The binder covers a largely hydrophobic patch on an antibiotic biosynthesis monooxygenase from a Planctomycetota bacterium, where a helical stretch lies beside beta strands. It is an 89-residue helical minibinder and docks mainly through its fourth helix. Nothing here was assayed: all structures and effects on binding are a model's predictions.

Target: MRIIIAEMKAAPGKRAQLIDLLNGMLEPSRMEPGCISYRYFFSSEDPDLVHFYEQWQNQAAIDEHFASDHFRDLGVRIPDLIISGPDIRIYDAAPVEPAIS

Starting binder: MKEEYKKIIELIKKLKKVASNPESKEVKELLEELFEEAEKVADSPKLKKKVKKIFEELRKALKSKNGYKLLALFFSGVKELTELIKEEQ

Predicted complex (target, then binder):
């Protein structure tokens, strides 16, 4: 399983437009066969700070997502709406039991 | 498969691991190496033009440090390169 965490900060006055853009990603991404989960959050400490949290079945699923028309549209439009990021981190991950010390 | 295609596939695999970080010096170096190898297999003016256009857009995304755009253009460009290789077979 792959986890993607992406961090970005909305530019001044652009939060509503950023929300519209990111909301447009939700259904198309979730409809991809390899998408396990796809959502974003705003920070409680900074209302302009956004984190995407995504779970994908494998690398092939991520490859298809990054090649998609909706991801390309995101890449074209996002620079005008943010002042930092996107900072994208991709992890190879599996659920594990909590550690016991 | 042809030897020059093996090198292209190897470079693509390396790039997939680092392509999300447009600030990485490794991304720039691997993109230029991939461009050189892709030009070697492009044996017509039309194919050379397509390869050049793909890499011009990738370089712009790298300079802008736009990770989403870099990923989008890289993965769509890999798909297009793969189709070009299949057409040559």

Each trial mutates the incumbent, meaning the best binder so far.

## Trial 1: positions 67 and 69

When glycine 67 to tryptophan and lysine 69 to tryptophan are introduced into the starting binder, predicted binding declines. In helix 4, Gly67 grazed target Ile88 and Lys69 rested on target Gly75. The variant has no reliable pose, perhaps because two large rings crowd the interface.

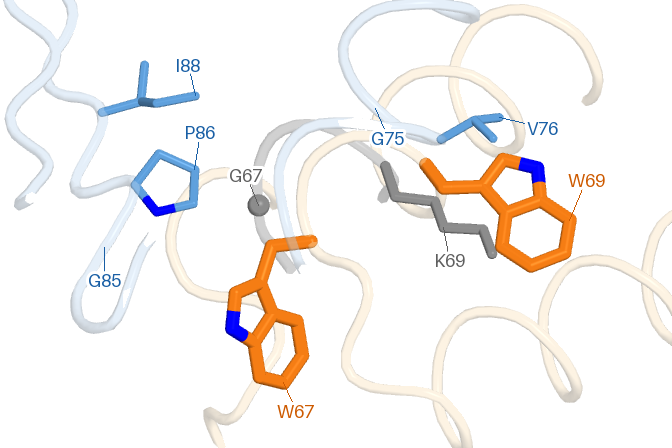
Tryptophans at 67 and 69 near target Gly75, Pro86 and Ile88, with old side chains gray, new ones orange and the target blue. Each close-up shows one of several predicted models, with close polar atoms joined by dashes; only those that persist from model to model count as bonds in the text.

## Trial 2: positions 17, 24 and 69

Lysine 17 to glutamate, serine 24 to histidine and lysine 69 to glycine yield a tighter predicted binder, which becomes the incumbent. Positions 17 and 24 make no lasting target contact, and Gly69 only brushes target Gly75. The lysine's packing seems dispensable, though the contacts don't explain the gain.

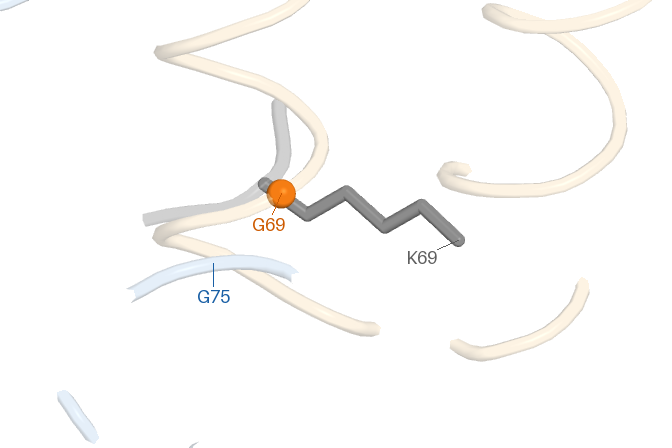
Lysine 69 to glycine beside target Gly75.

## Trial 3: positions 71 and 72

Here's the takeaway for leucine 71 to tyrosine with alanine 72 to serine: predicted binding deteriorates sharply. Binder Leu71 sat against target Phe66 and Phe71, and Ala72 against target Phe71 and Arg72. No convincing pose remains; added bulk and hydroxyls may suit this aromatic surface poorly.

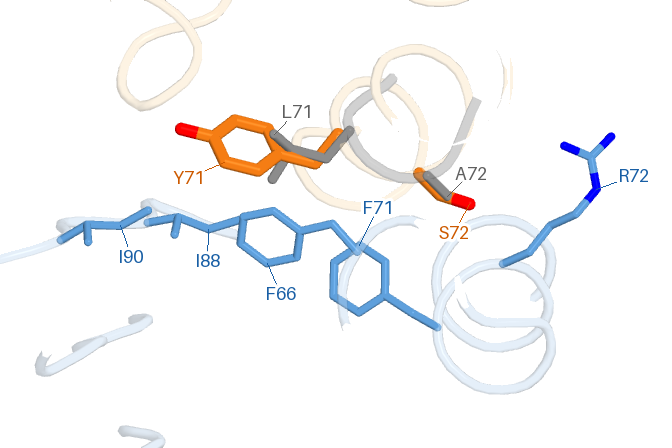
Leucine 71 to tyrosine and alanine 72 to serine near target Phe66, Phe71 and Arg72.

## Trial 4: positions 20 and 76

The variant with serine 20 to valine and serine 76 to threonine is predicted to outperform the incumbent, and replaces it. Loop position 20 leaves target Ile88, while Thr76 still skims target Ala67 but no longer Arg72. Binder Ala19 and Leu71 now reach target Ile90 and Ile88 respectively, so better hydrophobic seating may be responsible.

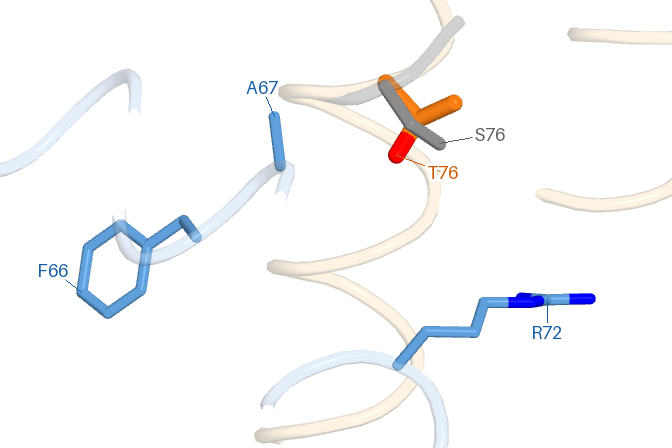
Serine 76 to threonine near target Ala67 and Arg72.

## Trial 5: positions 68 and 73

When tyrosine 68 to leucine and leucine 73 to valine go in, predicted binding declines steeply. Tyr68 filled a pocket of target Met8, Phe71, Leu74, Ile78, Pro86 and Ile88; the shorter leucine misses Met8 and Ile88. Position 73 stays marginal. The hydrophobic contacts gained in trial 4 vanish, and a new salt bridge from binder Glu57 to target Arg72 apparently cannot compensate.

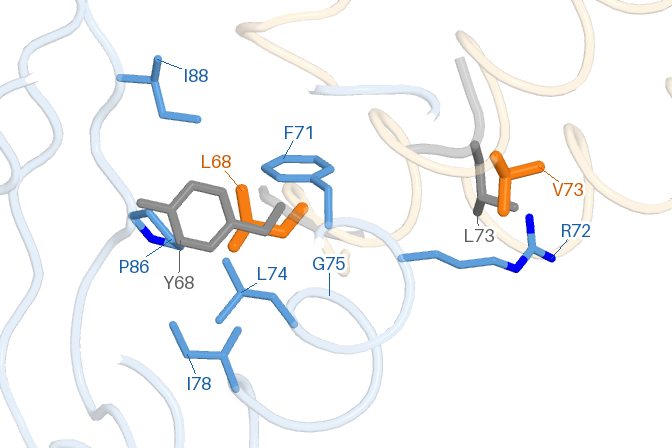
Tyrosine 68 to leucine and leucine 73 to valine near target Phe71, Arg72 and Ile88.

## Trial 6: positions 58, 68 and 72

Leucine 58 to isoleucine, tyrosine 68 to phenylalanine and alanine 72 to glycine yield a looser predicted binder. Position 58 is off the interface, and Phe68 keeps the pocket contacts, adding target Ala6. Gly72, however, barely reaches target Phe71 and Arg72, and packing shifts from binder Ala19 and Leu71 to Lys16 and Val20. Losing the alanine's methyl or the tyrosine's hydroxyl could be the cost.

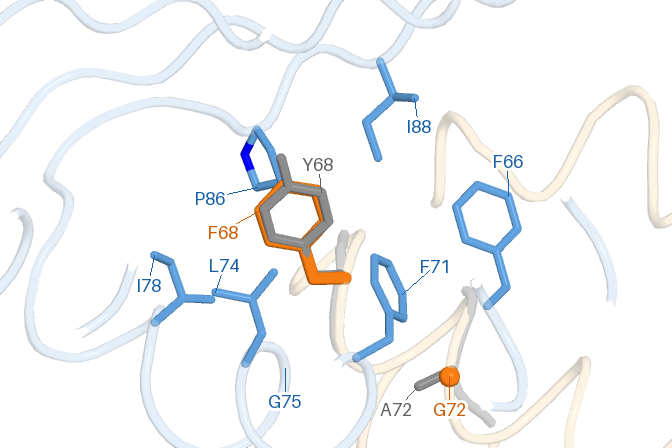
Tyrosine 68 to phenylalanine and alanine 72 to glycine near target Phe71, Leu74 and Ile88.

## Trial 7: positions 16, 67 and 75

For lysine 16 to serine, glycine 67 to leucine and phenylalanine 75 to alanine, the takeaway is that predicted binding improves greatly, giving a new incumbent. Leu67 packs against target Ile88, where glycine had only grazed Pro86. Ala75 keeps target Phe66 and Ala67 but releases Asp63, which also loses its salt bridge to position 16. Binder Ala19 and Leu71 give up target Ile90 and Ile88. Plausibly, leucine adds useful hydrophobic contact while alanine lets the helix settle, but their effects can't be separated.

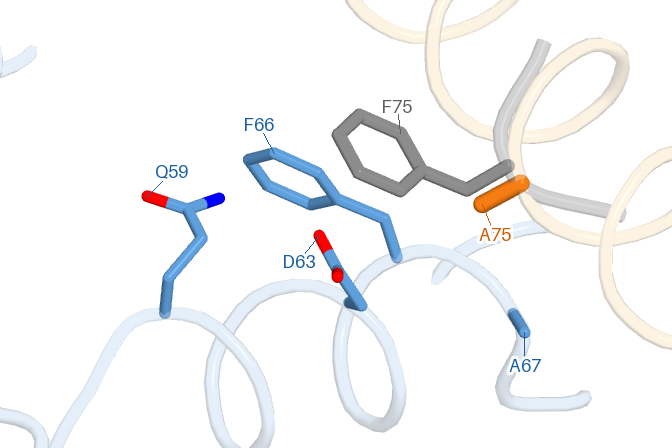
Phenylalanine 75 to alanine near target Asp63, Phe66 and Ala67.

## Trial 8: positions 68 and 72

Against the target, tyrosine 68 to leucine with alanine 72 to glycine is predicted to do far worse than the incumbent. Leu68 falls short of target Met8 and Ile88, and Gly72 retains only faint contact with target Phe71 and Arg72. Both remove packing from the middle of the interface.

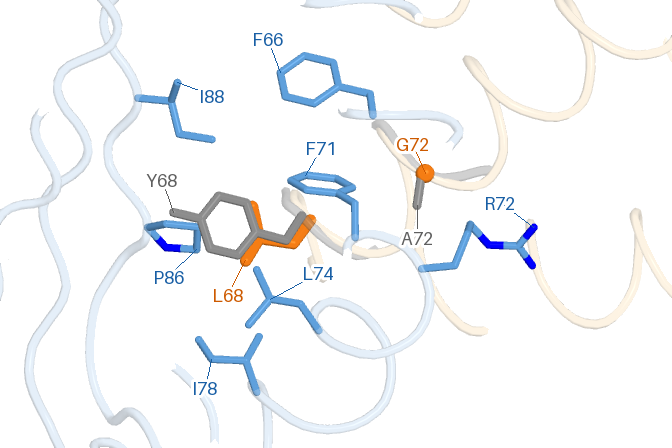
Tyrosine 68 to leucine and alanine 72 to glycine near target Phe71, Arg72 and Ile88.

## Trial 9: positions 66 and 68

With asparagine 66 to valine and tyrosine 68 to asparagine introduced, predicted binding drops heavily. Loop residue Asn66 hydrogen-bonded to the backbone of target Gly75 and lay against target Pro79. Valine's side chain cannot make that bond, and asparagine is small and polar for the pocket at 68. No dependable pose emerges.

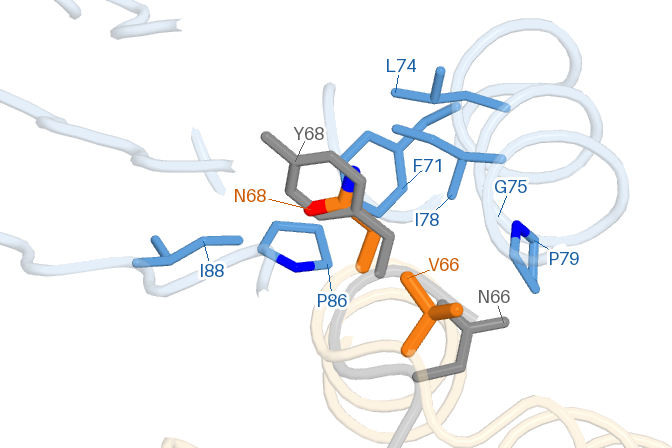
Asparagine 66 to valine and tyrosine 68 to asparagine near target Phe71, Gly75 and Pro79.

## Trial 10: positions 54 and 68

Isoleucine 54 to serine and tyrosine 68 to leucine, applied together, yield a looser binder in the model. Position 54, in helix 3, has no steady target contact either way. The visible change is again the loss of target Met8 and Ile88 at position 68.

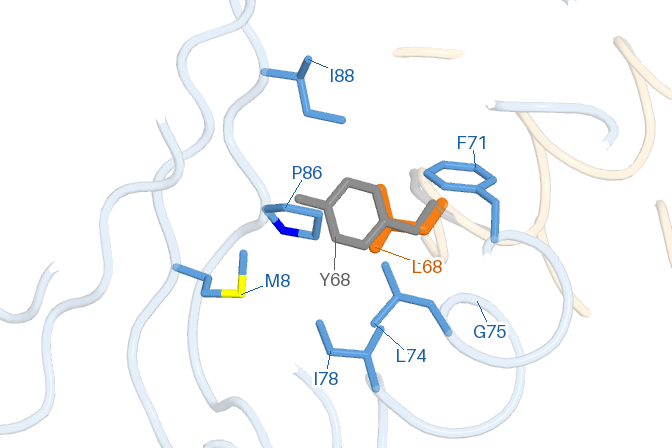
Tyrosine 68 to leucine among target Met8, Phe71 and Ile88.

## Trial 11: positions 34, 68 and 78

The takeaway for leucine 34 to phenylalanine, tyrosine 68 to leucine and valine 78 to alanine: predicted binding deteriorates badly. Positions 34 and 78 are off the interface, though they could affect the fold. Leu68 trades target Met8 and Ile88 for Gly75, binder Asn66 leaves target Pro79, and binder Val20 picks up target Ile88, seemingly to little benefit.

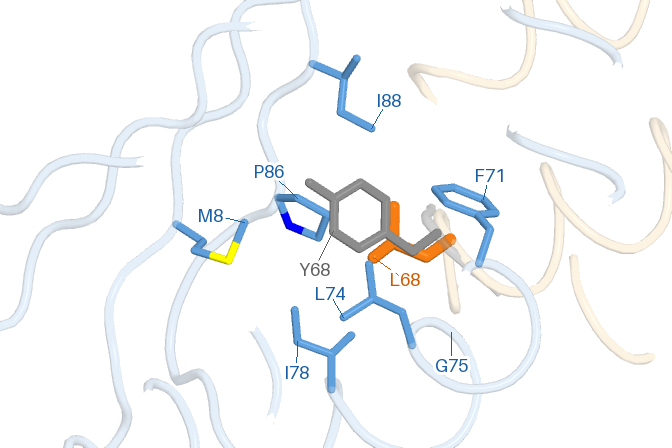
Tyrosine 68 to leucine near target Met8, Gly75 and Ile88.

## Trial 12: positions 65, 68 and 73

The variant with lysine 65 to tyrosine, tyrosine 68 to phenylalanine and leucine 73 to tryptophan performs far below the incumbent in prediction. Lys65 and Leu73 only skimmed target Gly85 and Arg72 respectively. Phe68 fitted the pocket in trial 6, so the absence of a credible pose may owe more to the new bulk flanking it.

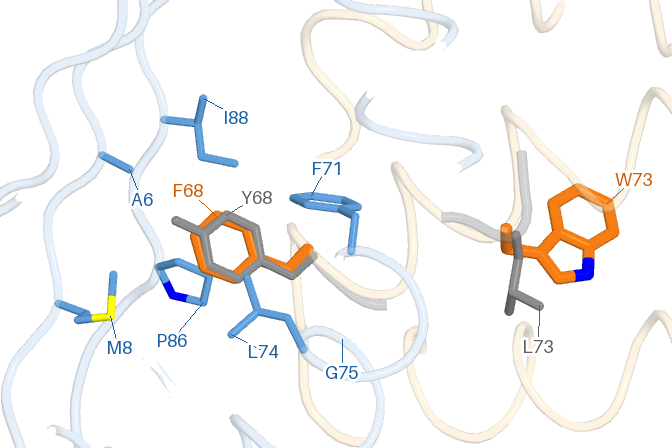
Tyrosine 68 to phenylalanine and leucine 73 to tryptophan near target Met8, Phe71 and Gly75.

## Trial 13: positions 13, 68 and 71

When lysine 13 to serine, tyrosine 68 to leucine and leucine 71 to isoleucine are introduced, expected binding declines sharply. Position 13 is off the interface, and Ile71 keeps target Phe66 and Phe71. Suspicion falls on Leu68, which misses target Met8 and Ile88, although beta-branched isoleucine may also strain the helix.

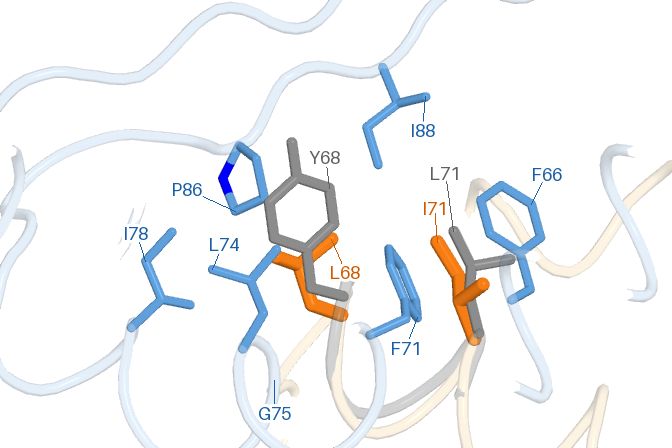
Tyrosine 68 to leucine and leucine 71 to isoleucine near target Phe66, Phe71 and Ile88.

## Trial 14: positions 71, 72 and 79

Leucine 71 to methionine, alanine 72 to glycine and lysine 79 to glutamine yield a much looser predicted binder. Lys79 formed a salt bridge with target Glu64 and leaned on target Ala67. Glutamine removes that charge, while the other mutations probably loosen the fit against target Phe71. The variant cannot be placed with confidence.

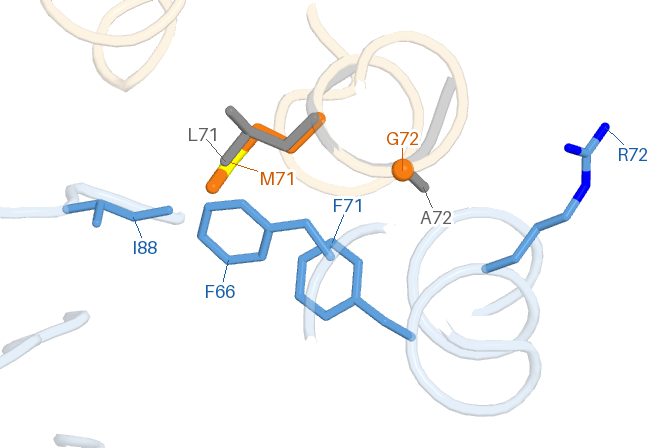
Leucine 71 to methionine and alanine 72 to glycine near target Phe66, Phe71 and Arg72.

## Trial 15: positions 75, 76 and 79

For alanine 75 to proline, threonine 76 to alanine and lysine 79 to arginine, predicted binding deteriorates severely. All three original residues touched target Ala67, Thr76 only lightly. Arginine could in principle still pair with target Glu64, so a proline distorting helix 4 is the likelier reason no firm pose appears.

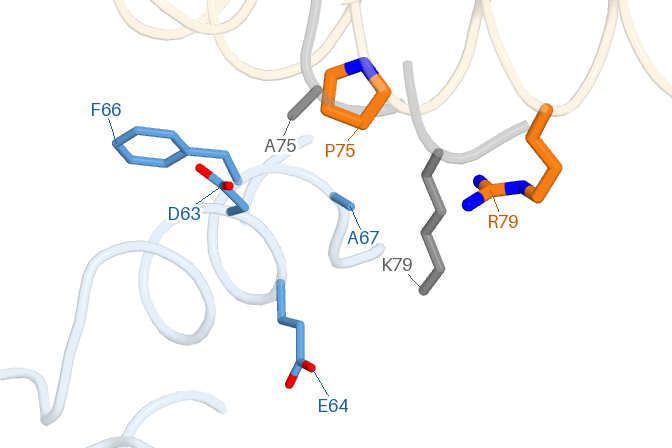
Alanine 75 to proline and lysine 79 to arginine near target Glu64, Phe66 and Ala67.

## Trial 16: positions 69, 72 and 75

Against the target, glycine 69 to proline, alanine 72 to arginine and alanine 75 to lysine are predicted to fare far worse than the incumbent. Long, charged side chains replace methyls that nestled against target Phe71 and Phe66, one of them beside the like-charged target Arg72. Proline may also disturb the helix near target Gly75. No trustworthy pose results.

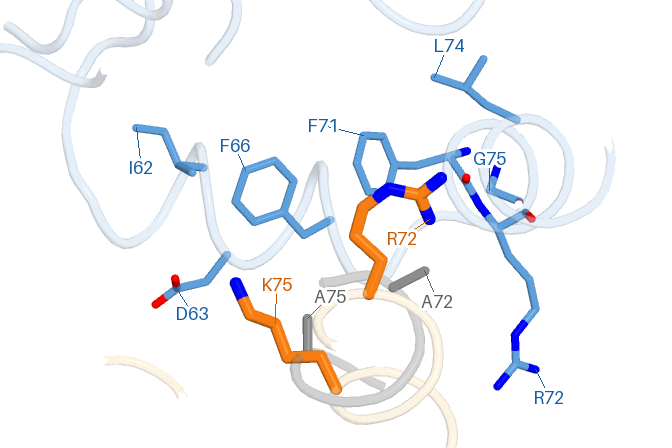
Alanine 72 to arginine and alanine 75 to lysine, overlaid on the incumbent's pose, near target Phe66, Phe71 and Arg72.

## Trial 17: positions 53 and 68

Once lysine 53 to aspartate and tyrosine 68 to leucine are introduced, predicted binding falls steeply. Position 53 makes no steady target contact. Leu68 keeps target Ile88 this time but still misses Met8, as in every Leu68 variant, which suggests that reaching this part of the pocket matters.

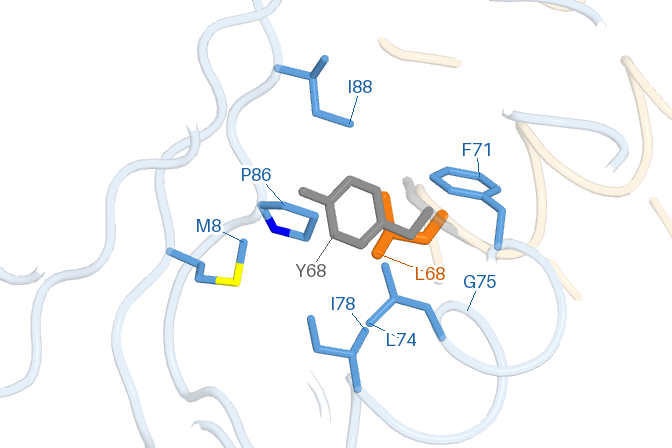
Tyrosine 68 to leucine among target Met8, Leu74 and Ile88.

## Trial 18: positions 67, 68 and 79

Leucine 67 to asparagine, tyrosine 68 to asparagine and lysine 79 to asparagine yield a far looser predicted binder. Short polar amides replace the leucine on target Ile88, the pocket-filling ring and the charge paired with target Glu64. With all of these gone, the model finds no assured pose.

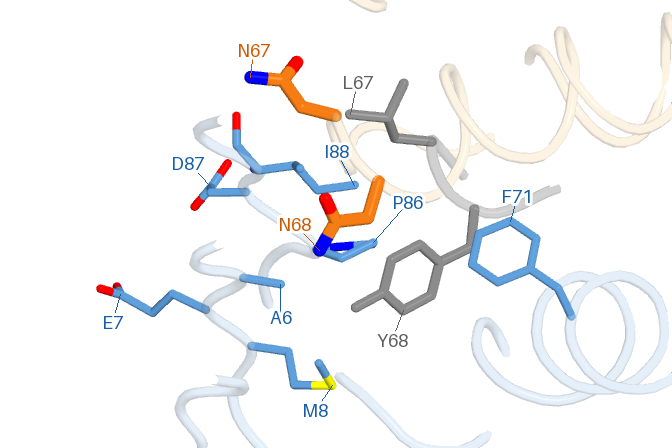
Leucine 67 to asparagine and tyrosine 68 to asparagine, overlaid on the incumbent's pose, near target Met8, Pro86 and Ile88.

## What the target wants

The best design comes from trial 7 and also carries the mutations of trials 2 and 4. It has a confidently modelled interface and is predicted to bind far better than the starting binder.

Final binder: MKEEYKKIIELIKKLSEVAVNPEHKEVKELLEELFEEAEKVADSPKLKKKVKKIFEELRKALKSKNLYGLLALFATGVKELTELIKEEQ

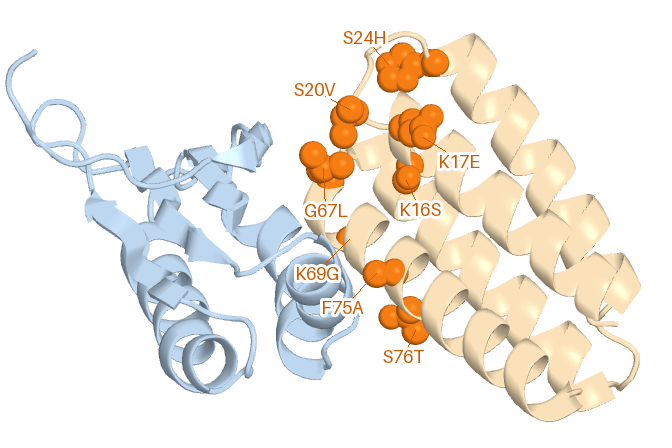
The final complex, with the target pale blue, the binder pale orange and side chains changed from the start as orange spheres.

Mutations always came in groups, so preferences at single positions are inferences. The predictions favor tyrosine at binder position 68, long enough to reach target Met8, with leucines at 67 against target Ile88 and at 71 against target Phe66 and Phe71. They favor alanines at 72 and 75, where helix 4 runs close to the target. At the edges, they favor keeping Asn66 for the backbone of target Gly75 and Lys79 for target Glu64.

They disfavor shorter or polar residues at 68, glycine at 72, long charged side chains at 72 and 75, large rings added around the pocket, and proline in helix 4.